The starting design is a 63-residue helical minibinder that lies against the gliding motility-associated lipoprotein GldD, making contact through its first and third helices. Structures and changes in binding alike are computed from modelled interfaces, not measured.

Target sequence: MNRYFFLLFVVLLTFSACNSNSYSPKPRGYFKIDFPVKAYQPYNKDCPFSFDYPKYATLQHDSSRDTQPCWYNLSFPQFNGRLHLTYYDISSKKEYENLVEDARTFAFKHTVKANAIDQKIINYPEKKVYGVYYAIEGNTASSVQFFLTDSTKHYFRAALYFNERPQYDSIQPVVNFIKKDIDRMISTFKWK

Starting binder sequence: QDLSARRFYRVLIKDFIYLLKYIAKLFKSSGLSAEEFFKKNPKYKRQLIEMAEQIIQFAEDNQ

Here is the predicted structure of the unmutated complex.
């Protein structure tokens, strides 16, 4: 790059350094986070599932060119995060097995270091809602993932992402807050 | 026995085997004794025990 761009970049860096609020030894991510009030609303439309999700979040159909019916992003704008929701109508036992294997391998591939991956079995036999919830501690691209299935017709998968690479100490309270919303989604989940 | 529960039970067994293989790979690459590895990494021992307990509970709940 030319000399003028480099000089401008250096000026911007010094401005950022001056703006650091060096009184506090903590990064901005350690400051108090304003958490919205917990209140829930149902999702119950044309897709073959229903669940409760928080009123402070926005549920939007996935708009990518390669999207499938009933794929969504549950957006948390105040946290720069989203829960990516995907759905597959299981067409064969082989497809079921591949979908489950993919969830397993994806969860384990996103470990930054040799961190333990906490696994919790989801078991609602009266609703035929079964799954595995993966929680990954530490700095990771996706700290919560889960899938739900009836093992025959329906497969639903969710993964929590943040738009910026959050520092662990600053994002953990947000992740813990969102985990409660995920718990509500899972406990109210039904196939249609 | 319900087909949905039976198919999912097989998934849980495969998940447990995958977890065992994952932890075994970490142990093998560590160069530590088993005692030292699990002393330094108590979460892996806990994770194995908790997954096994949950699979047993699943089997009991779906009998």
């Amino acid at each position: 790059m030319n000399r003028y761009f480099f000089l401008l970049f250096v000026v911007l860096l010094t401005f950022s350094a001056c703006n650091s609020n060096s009184y506090s030894p903590k990064p901005r991510g350690y400051f108090k986070i304003d958490f919205p009030v917990k209140a829930y609303q149902p999702y119950n439309k044309d897709c073959p599932f229903s669940f409760d999700y928080p009123k402070y979040a926005t549920l939007q159909h996935d708009s990518s060119r390669d999207t499938q019916p009933c794929w969504y992003n549950l957006s948390f704008p105040q946290f720069n995060g989203r829960l990516h929701l995907t759905y597959y109508d299981i067409s064969s036992k082989k497809e079921y097995e591949n979908l489950v294997e993919d969830a397993r391998t994806f969860a384990f591939k996103h470990t930054v270091k040799a961190n333990a991956i906490d696994q919790k079995i989801i078991n609602y036999p009266e609703k035929k809602v079964y799954g595995v919830y993966y929680a990954i501690e530490g700095n990771t691209a996706s700290s919560v993932q889960f899938f739900l299935t009836d093992s025959t017709k329906h497969y639903f998968r969710a993964a929590l992402y943040f738009n910026e690479r959050p520092q662990y100490d600053s994002i953990q309270p947000v992740v813990n807050f969102i985990k409660k919303d995920i718990d509500r989604m899972i406990s109210t989940f039904k196939w249609k | 026995q319900d087909l949905s529960a039976r198919r999912f039970y097989r998934v849980l067994i495969k998940d447990f085997i995958y977890l065992l293989k994952y932890i075994a790979k970490l142990f093998k690459s560590s160069g530590l004794s088993a005692e030292e590895f699990f002393k330094k990494n108590p979460k892996y021992k806990r994770q194995l025990i908790e997954m096994a307990e949950q699979i047993i509970q699943f089997a009991e709940d779906n009998q």

Binder helix 1 runs across a target helix and the neighboring strands. Its Phe8 rests on target Tyr130, Gly131 and Phe147, Val11 on Tyr96 and Val100, and Leu12 on Ile121, while Tyr18, Leu19 and Tyr22 gather around Phe108. Helix 3 follows the target from Ala114 to Asn123, forming hydrogen bonds largely with its backbone. Throughout, contact residues numbered 93 and above belong to the target, and all substitutions are in the binder.

Round 1 swaps Gln47 for Phe, and the binder is predicted to end up weaker than the starting design. Gln47, in helix 3, hydrogen-bonds to the backbone of target Ile117. The phenyl ring lies against Ala116, Ile117 and Asp118 but cannot make that bond, and the added packing apparently does not compensate. The starting design remains the running best.

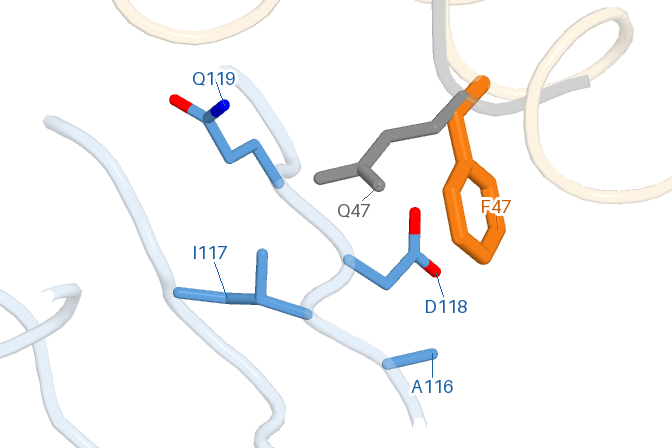
Gln47 to Phe beside target Ala116, Ile117, Asp118 and Gln119, with the old side chain in gray, the new one in orange and target residues in blue. The close-ups each come from a single predicted structure, whose polar contacts are dashed; the description keeps to bonds found in a majority of the models.

In round 2, modelling Arg46 to Gln suggests essentially unchanged binding. Neither side chain holds a persistent contact with the target from this helix 3 position, which probably explains why removing the charge matters little. Arg46 stays.

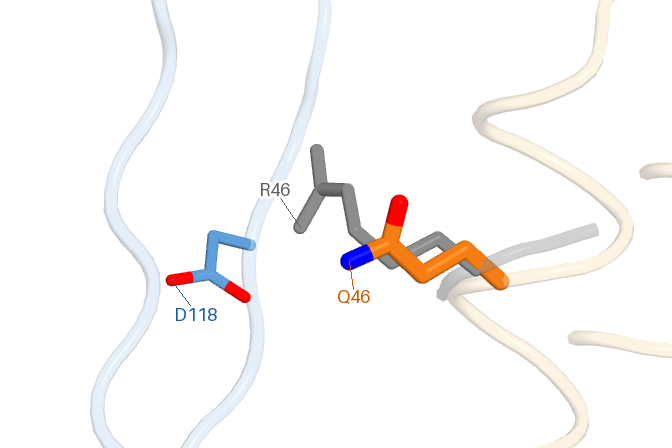
Arg46 to Gln, shown with target Asp118.

In round 3, the Asp15 to Leu variant binds more favorably in the modelled complex than the running best. Asp15, in helix 1, packs against target Arg104, forms a salt bridge with it and hydrogen-bonds to Tyr134. Leucine keeps only the packing. Elsewhere, binder Phe8 reaches Thr149 and Lys43 pairs with Glu137, while Met51 loses Ile121. A plausible reading is that stripping water from the carboxylate costs more than its polar bonds return, whereas leucine suits the hydrocarbon stem of the arginine. This variant becomes the running best.

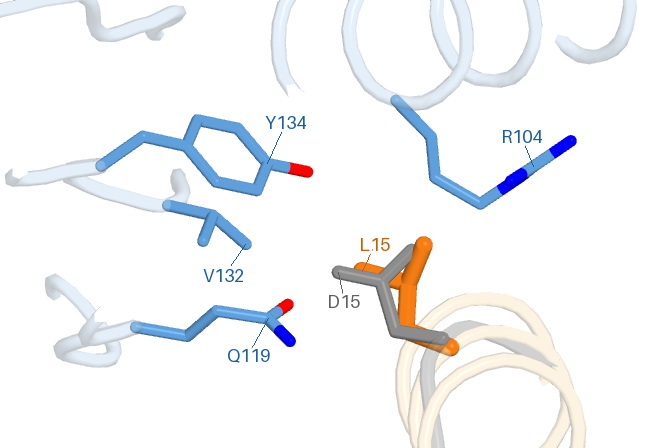
Asp15 to Leu, shown with target Arg104, Gln119, Val132 and Tyr134.

After Phe8 to Lys in round 4, the predicted affinity is far lower. The helix 1 phenylalanine covers target Tyr130, Gly131, Phe147 and Thr149, and with lysine there the binder has no reliably defined position on the target. The likely cause is the loss of a flat, nonpolar anchor, together with the cost of placing a charge on a largely hydrophobic patch. Phe8 is retained.

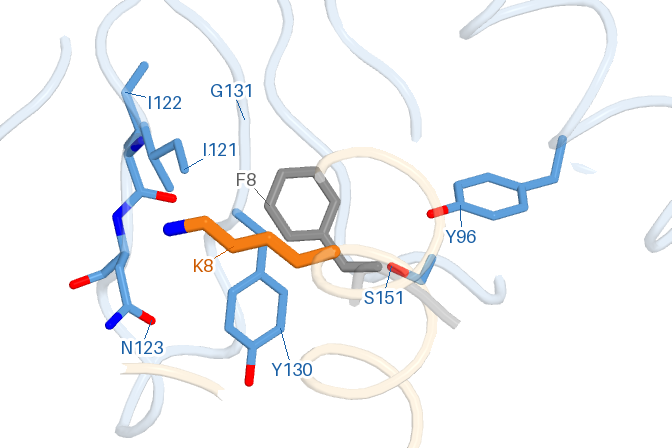
Phe8 to Lys, with the variant laid onto the earlier design's pose near target Tyr96, Ile121, Tyr130 and Gly131.

In round 5, Arg10 to Lys renders the modelled binder no more or less sticky toward the target. Both side chains put a positive charge on helix 1 close to target Lys93, so any repulsion presumably persists. Binder Lys43 meanwhile trades its salt bridge with Glu137 for a hydrogen bond to the Ala114 backbone. The substitution is not kept.

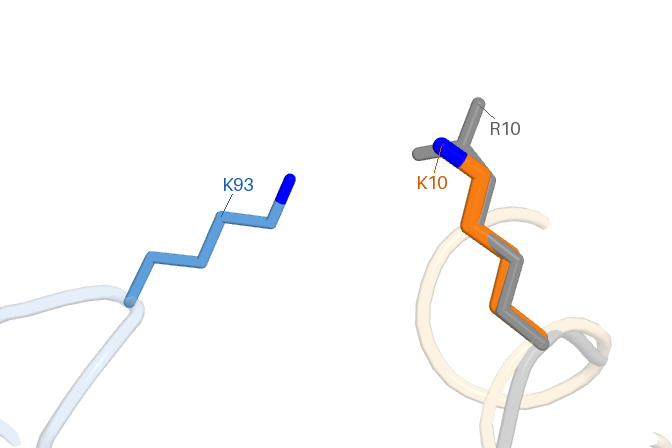
Arg10 to Lys, shown with target Lys93.

Round 6 tests Asn62 to Asp, and according to the prediction this variant binds much like the running best. Asn62, at the end of helix 3, hydrogen-bonds to target Asn123, whereas aspartate finds no steady partner. Binder Asp61 also loses Asn123, and Phe8 loses Thr149. In return, Lys14 forms a salt bridge with Glu97 and Tyr22 a hydrogen bond with Thr111. These changes may cancel, or the terminal bonds may contribute little. Asn62 stays.

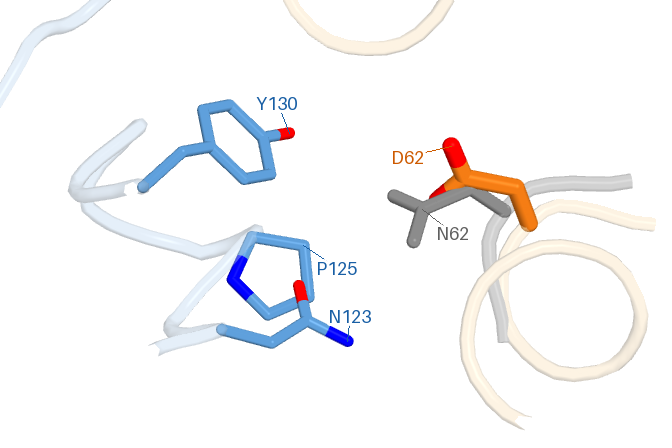
Asn62 to Asp, shown with target Asn123, Pro125 and Tyr130.

Round 7 swaps in Ser4 to Gly, Arg7 to Leu, Val11 to Met and Tyr44 to Trp together, and the result is a stronger predicted binder. In helix 1, Gly4 gives up the serine's hydrogen bond to the target Asp150 backbone but keeps its own backbone bond to Ser151. Leu7 still packs on Ser151, shedding the arginine's hydrogen bond there and its contacts with Lys93 and Tyr96. Met11 adds Glu97 to the valine's contacts with Tyr96 and Val100.

In helix 3, Tyr44 hydrogen-bonds to the target Asn115 backbone, whereas the larger Trp44 spreads over Phe108, Asn115, Ala116 and Ile117. Near the binder's N terminus, Asp2 gains a salt bridge with Lys128 and a hydrogen bond with Tyr130, and Ala5 settles against Tyr130. Broader nonpolar packing and the removal of a positive charge beside Lys93 may both help, but no single substitution can be credited. All four are carried forward in the new running best.

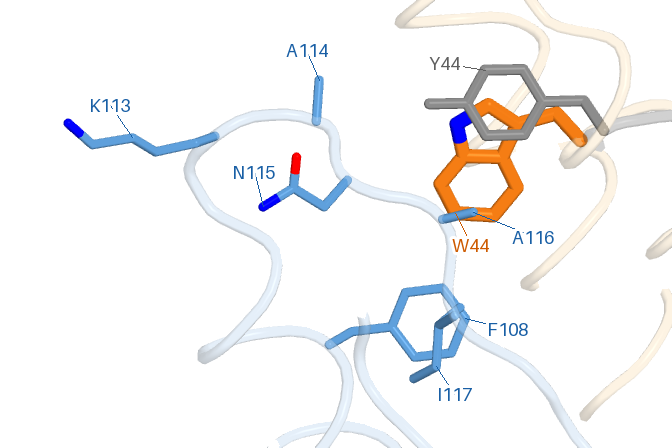
Tyr44 to Trp, shown with target Phe108 and the stretch from Lys113 to Ile117.

In round 8, evaluating Leu7 to Ile, Leu12 to Tyr, Tyr22 to His and Phe58 to Tyr together suggests poorer binding. The helix 1 substitutions keep their old partners and extend them: Ile7 adds target Tyr96, Tyr12 adds Val132, and His22 adds a hydrogen bond to Thr111. Binder Phe8 and Tyr9 also reach Ile121, and Tyr9 bonds to Asn123. In helix 3, however, Tyr58 loses the phenylalanine's packing on Asn123 and Tyr130. Asp2 parts from Lys128, Phe8 from Thr149 and Met51 from Ile121. The bulkier tyrosines may disturb the fit, although their effects are not isolated. The set is discarded.

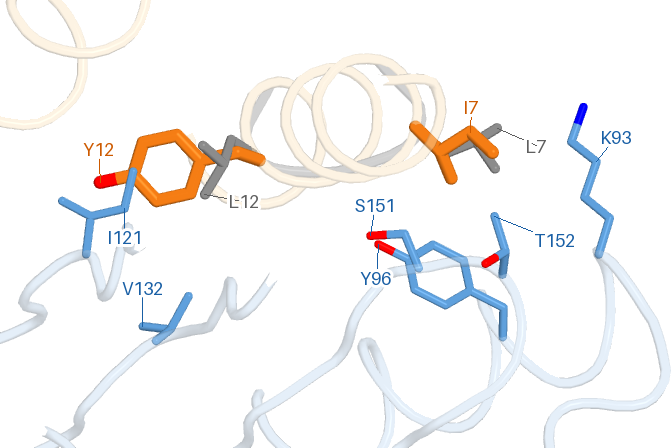
Leu7 to Ile and Leu12 to Tyr, shown with target Tyr96, Ile121, Val132 and Ser151.

In round 9, the Tyr18 to Lys variant binds about as favorably as the running best in the modelled complex. Tyr18, in helix 1, lies against target Arg104 and Phe108. Lysine leaves Phe108, packs along Glu101 and Arg104 and forms a salt bridge with Glu101, but brings its charge close to that of Arg104. The gains and losses appear to balance, and Tyr18 stays.

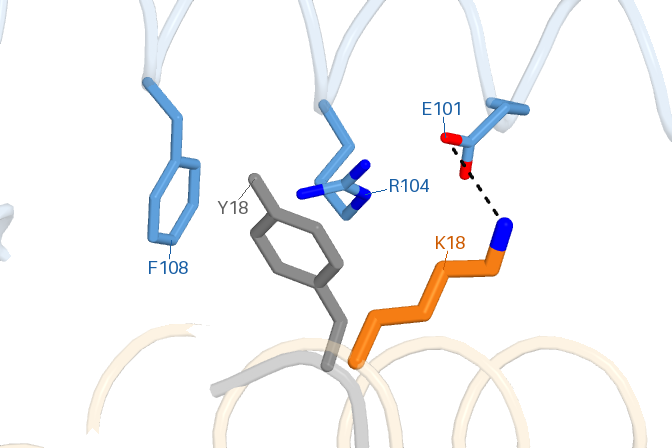
Tyr18 to Lys, shown with target Glu101, Arg104 and Phe108.

After Gln47 to Asn in round 10, the computed affinity is about the same. In the running best, Gln47 packs along target Ile117 to Gln119 and hydrogen-bonds to Asp118 and the Gln119 backbone. The shorter asparagine loses the packing but bonds to Asp118 and the Ile117 backbone. Binder Trp44 gains a bond to the Asn115 backbone, and Met51 loses Ile121. Taken with round 1, this suggests that hydrogen bonding matters more here than contact area. Gln47 is retained.

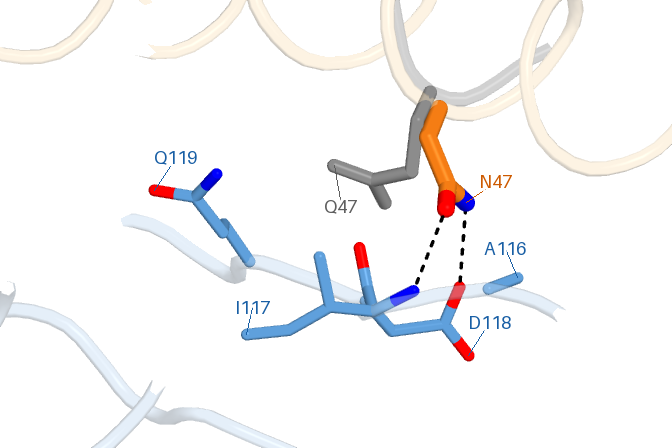
Gln47 to Asn, shown with target Ala116, Ile117, Asp118 and Gln119.

In round 11, combining Leu3 to Phe, Leu12 to Arg, Leu15 to Trp and Glu50 to Ala renders the binder far less sticky in the prediction. No dependable pose emerges, so the new contacts cannot be read. In the running best, Leu3 touches target Thr152, Leu12 covers Ile121, and Leu15 packs on Val100 and Arg104, while Glu50 in helix 3 sits near the like-charged Asp118. A charge against Ile121 or crowding by tryptophan could outweigh any relief from removing Glu50. None of these substitutions is kept.

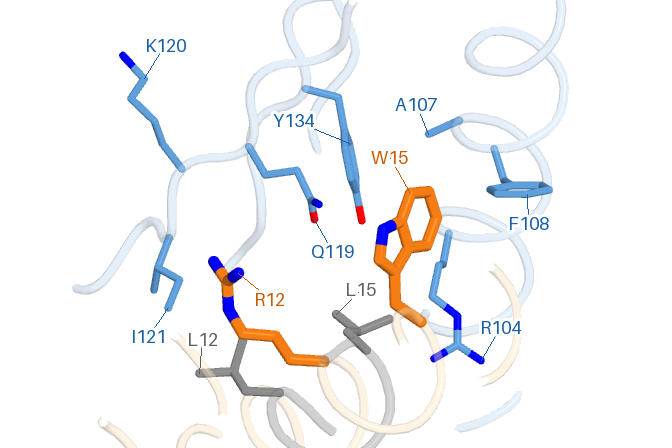
Leu15 to Trp and Leu12 to Arg, shown with target Arg104, Phe108, Ile121 and Tyr134.

Round 12 introduces Leu7 to Phe, Leu12 to Arg, Tyr22 to Trp and Arg46 to Gln, and the variant is predicted to bind far worse than the running best. Its placement is again uncertain. The original Leu7, Leu12 and Tyr22 pack on target Ser151, Ile121 and Phe108, respectively, and Arg46 only grazes Asp118. Arg46 to Gln was neutral alone in an earlier design. Arg12, shared with round 11, is a reasonable suspect, but the larger rings could also contribute. The running best stands.

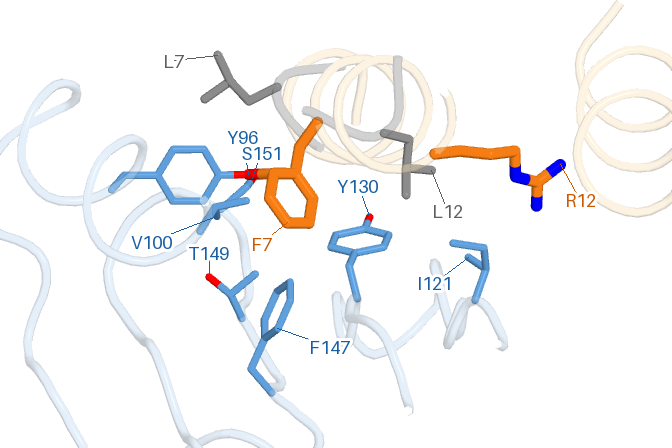
Leu7 to Phe and Leu12 to Arg, shown with target Tyr96, Ile121, Tyr130 and Ser151.

Round 13 swaps in Asp2 to Ile, Phe8 to Val, Tyr18 to Val and Trp44 to Tyr, and the binder ends up far weaker in the model, with a shifted pose. Ile2, in the N-terminal loop, cannot reproduce the aspartate's bonds to target Lys128 and Tyr130. Val8 keeps only Tyr130 from the phenylalanine's patch, Val18 keeps Phe108 but loses Arg104, and Tyr44 makes no lasting contact. Binder Met11 moves from Tyr96 to Phe147, Tyr22 reaches Val112, and Leu3 and Ala5 lose their packing. Shrinking several aromatic side chains at once probably leaves too little to hold the original seating. The set is dropped.

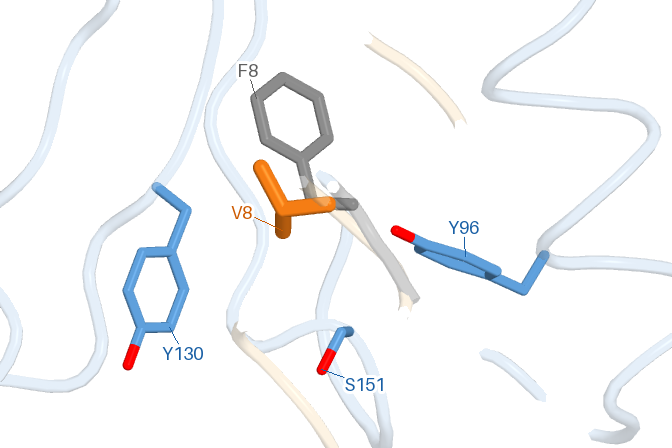
Phe8 to Val, with the old binder laid onto the new pose near target Tyr96, Tyr130 and Ser151.

In round 14, modelling Ala5 to Asp, Phe8 to Val, Leu19 to Ile and Gln47 to Tyr suggests much poorer binding, and the complex cannot be placed with confidence. The substitutions alter residues that pack on target Tyr130 (Ala5 and Phe8) and Phe108 (Leu19), and replace the amide that bonds to Asp118 and Gln119. The result is consistent with the earlier predicted losses on removing Phe8 or placing a ring at position 47, though it cannot apportion the effect. Nothing is carried forward.

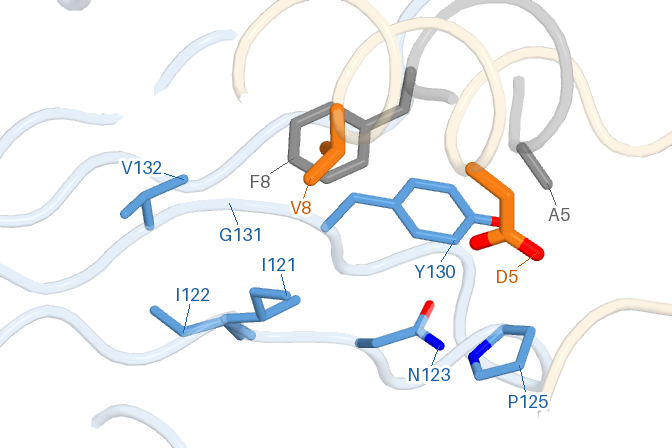
Phe8 to Val and Ala5 to Asp, shown with target Ile121, Asn123, Tyr130 and Gly131.

In round 15, the variant with Asp2 to Leu, Ala5 to Asp, Glu50 to Val and Phe58 to Ala binds far less favorably than the running best in the modelled complex. Leu2 loses the bonds to target Lys128 and Tyr130, although Asp5 both packs on Tyr130 and hydrogen-bonds to it. Val50 removes the like charge near Asp118 without gaining a contact, and Ala58 leaves Tyr130 and scarcely reaches Asn123. Binder Phe8 slips from Phe147 and Thr149 toward Ile121, and Tyr18 from Phe108 toward Glu101. Loosened packing around Tyr130 is a plausible cause, and the set is not adopted.

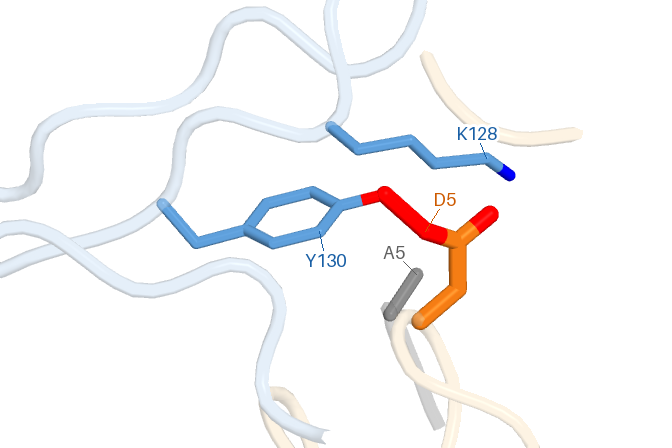
Ala5 to Asp, shown with target Lys128 and Tyr130.

After Arg46 to Ile in round 16, the expected affinity is about the same. Arginine makes only glancing contact with target Asp118, and isoleucine has no steady partner. As in round 2, the position appears to contribute little to the interface. Arg46 stays.

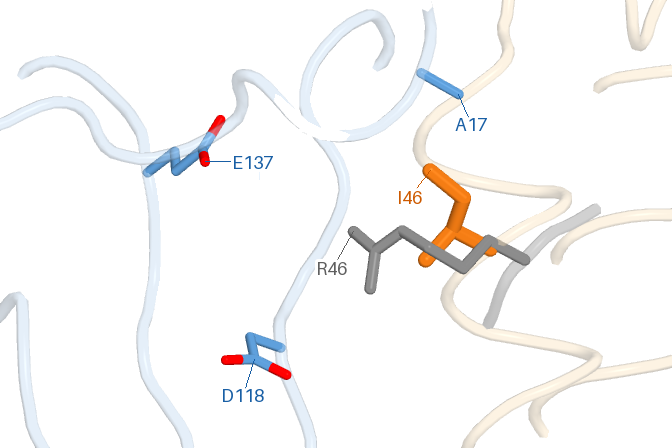
Arg46 to Ile, shown with target Asp118 and Glu137.

The best design overall is the one from round 7, which carries Ser4 to Gly, Arg7 to Leu, Val11 to Met, Asp15 to Leu and Tyr44 to Trp. It is predicted to bind better than the starting design, through a confidently modelled interface.

Final binder sequence: QDLGARLFYRMLIKLFIYLLKYIAKLFKSSGLSAEEFFKKNPKWKRQLIEMAEQIIQFAEDNQ

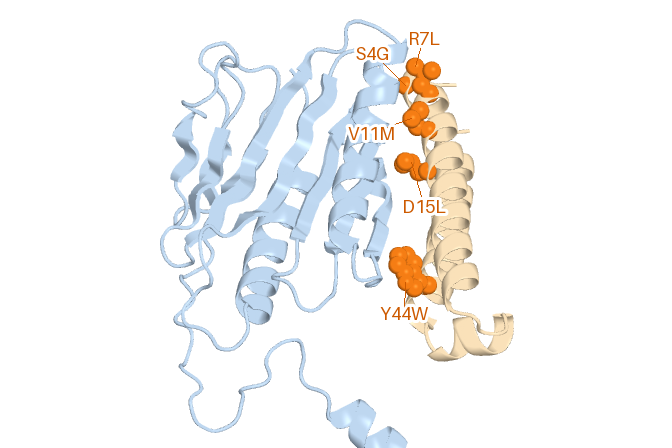
The whole final complex, with the target in pale blue, the binder in pale orange and side chains that differ from the start as orange spheres.

Against GldD, the predictions favor a largely nonpolar face on binder helix 1. Position 8 calls for a ring such as phenylalanine over target Tyr130, Gly131 and Phe147, and position 15 favors leucine over aspartate against Arg104. Met11 on Tyr96 and Val100, Leu12 on Ile121, Trp44 between Phe108 and Ile117, and Phe58 on Tyr130 extend this packing, while Asp2 pairs with Lys128, although the evidence for each comes only from combined substitutions. Along the target strand at Ile117 to Gln119, the predictions favor an amide, glutamine or asparagine, at position 47. Positions 10, 18, 46 and 62 tolerate the alternatives tried. The predictions argue most directly against lysine at position 8 and phenylalanine at 47 and, less conclusively, against valine at 8, arginine at 12 and changes that strip away the packing around target Tyr130.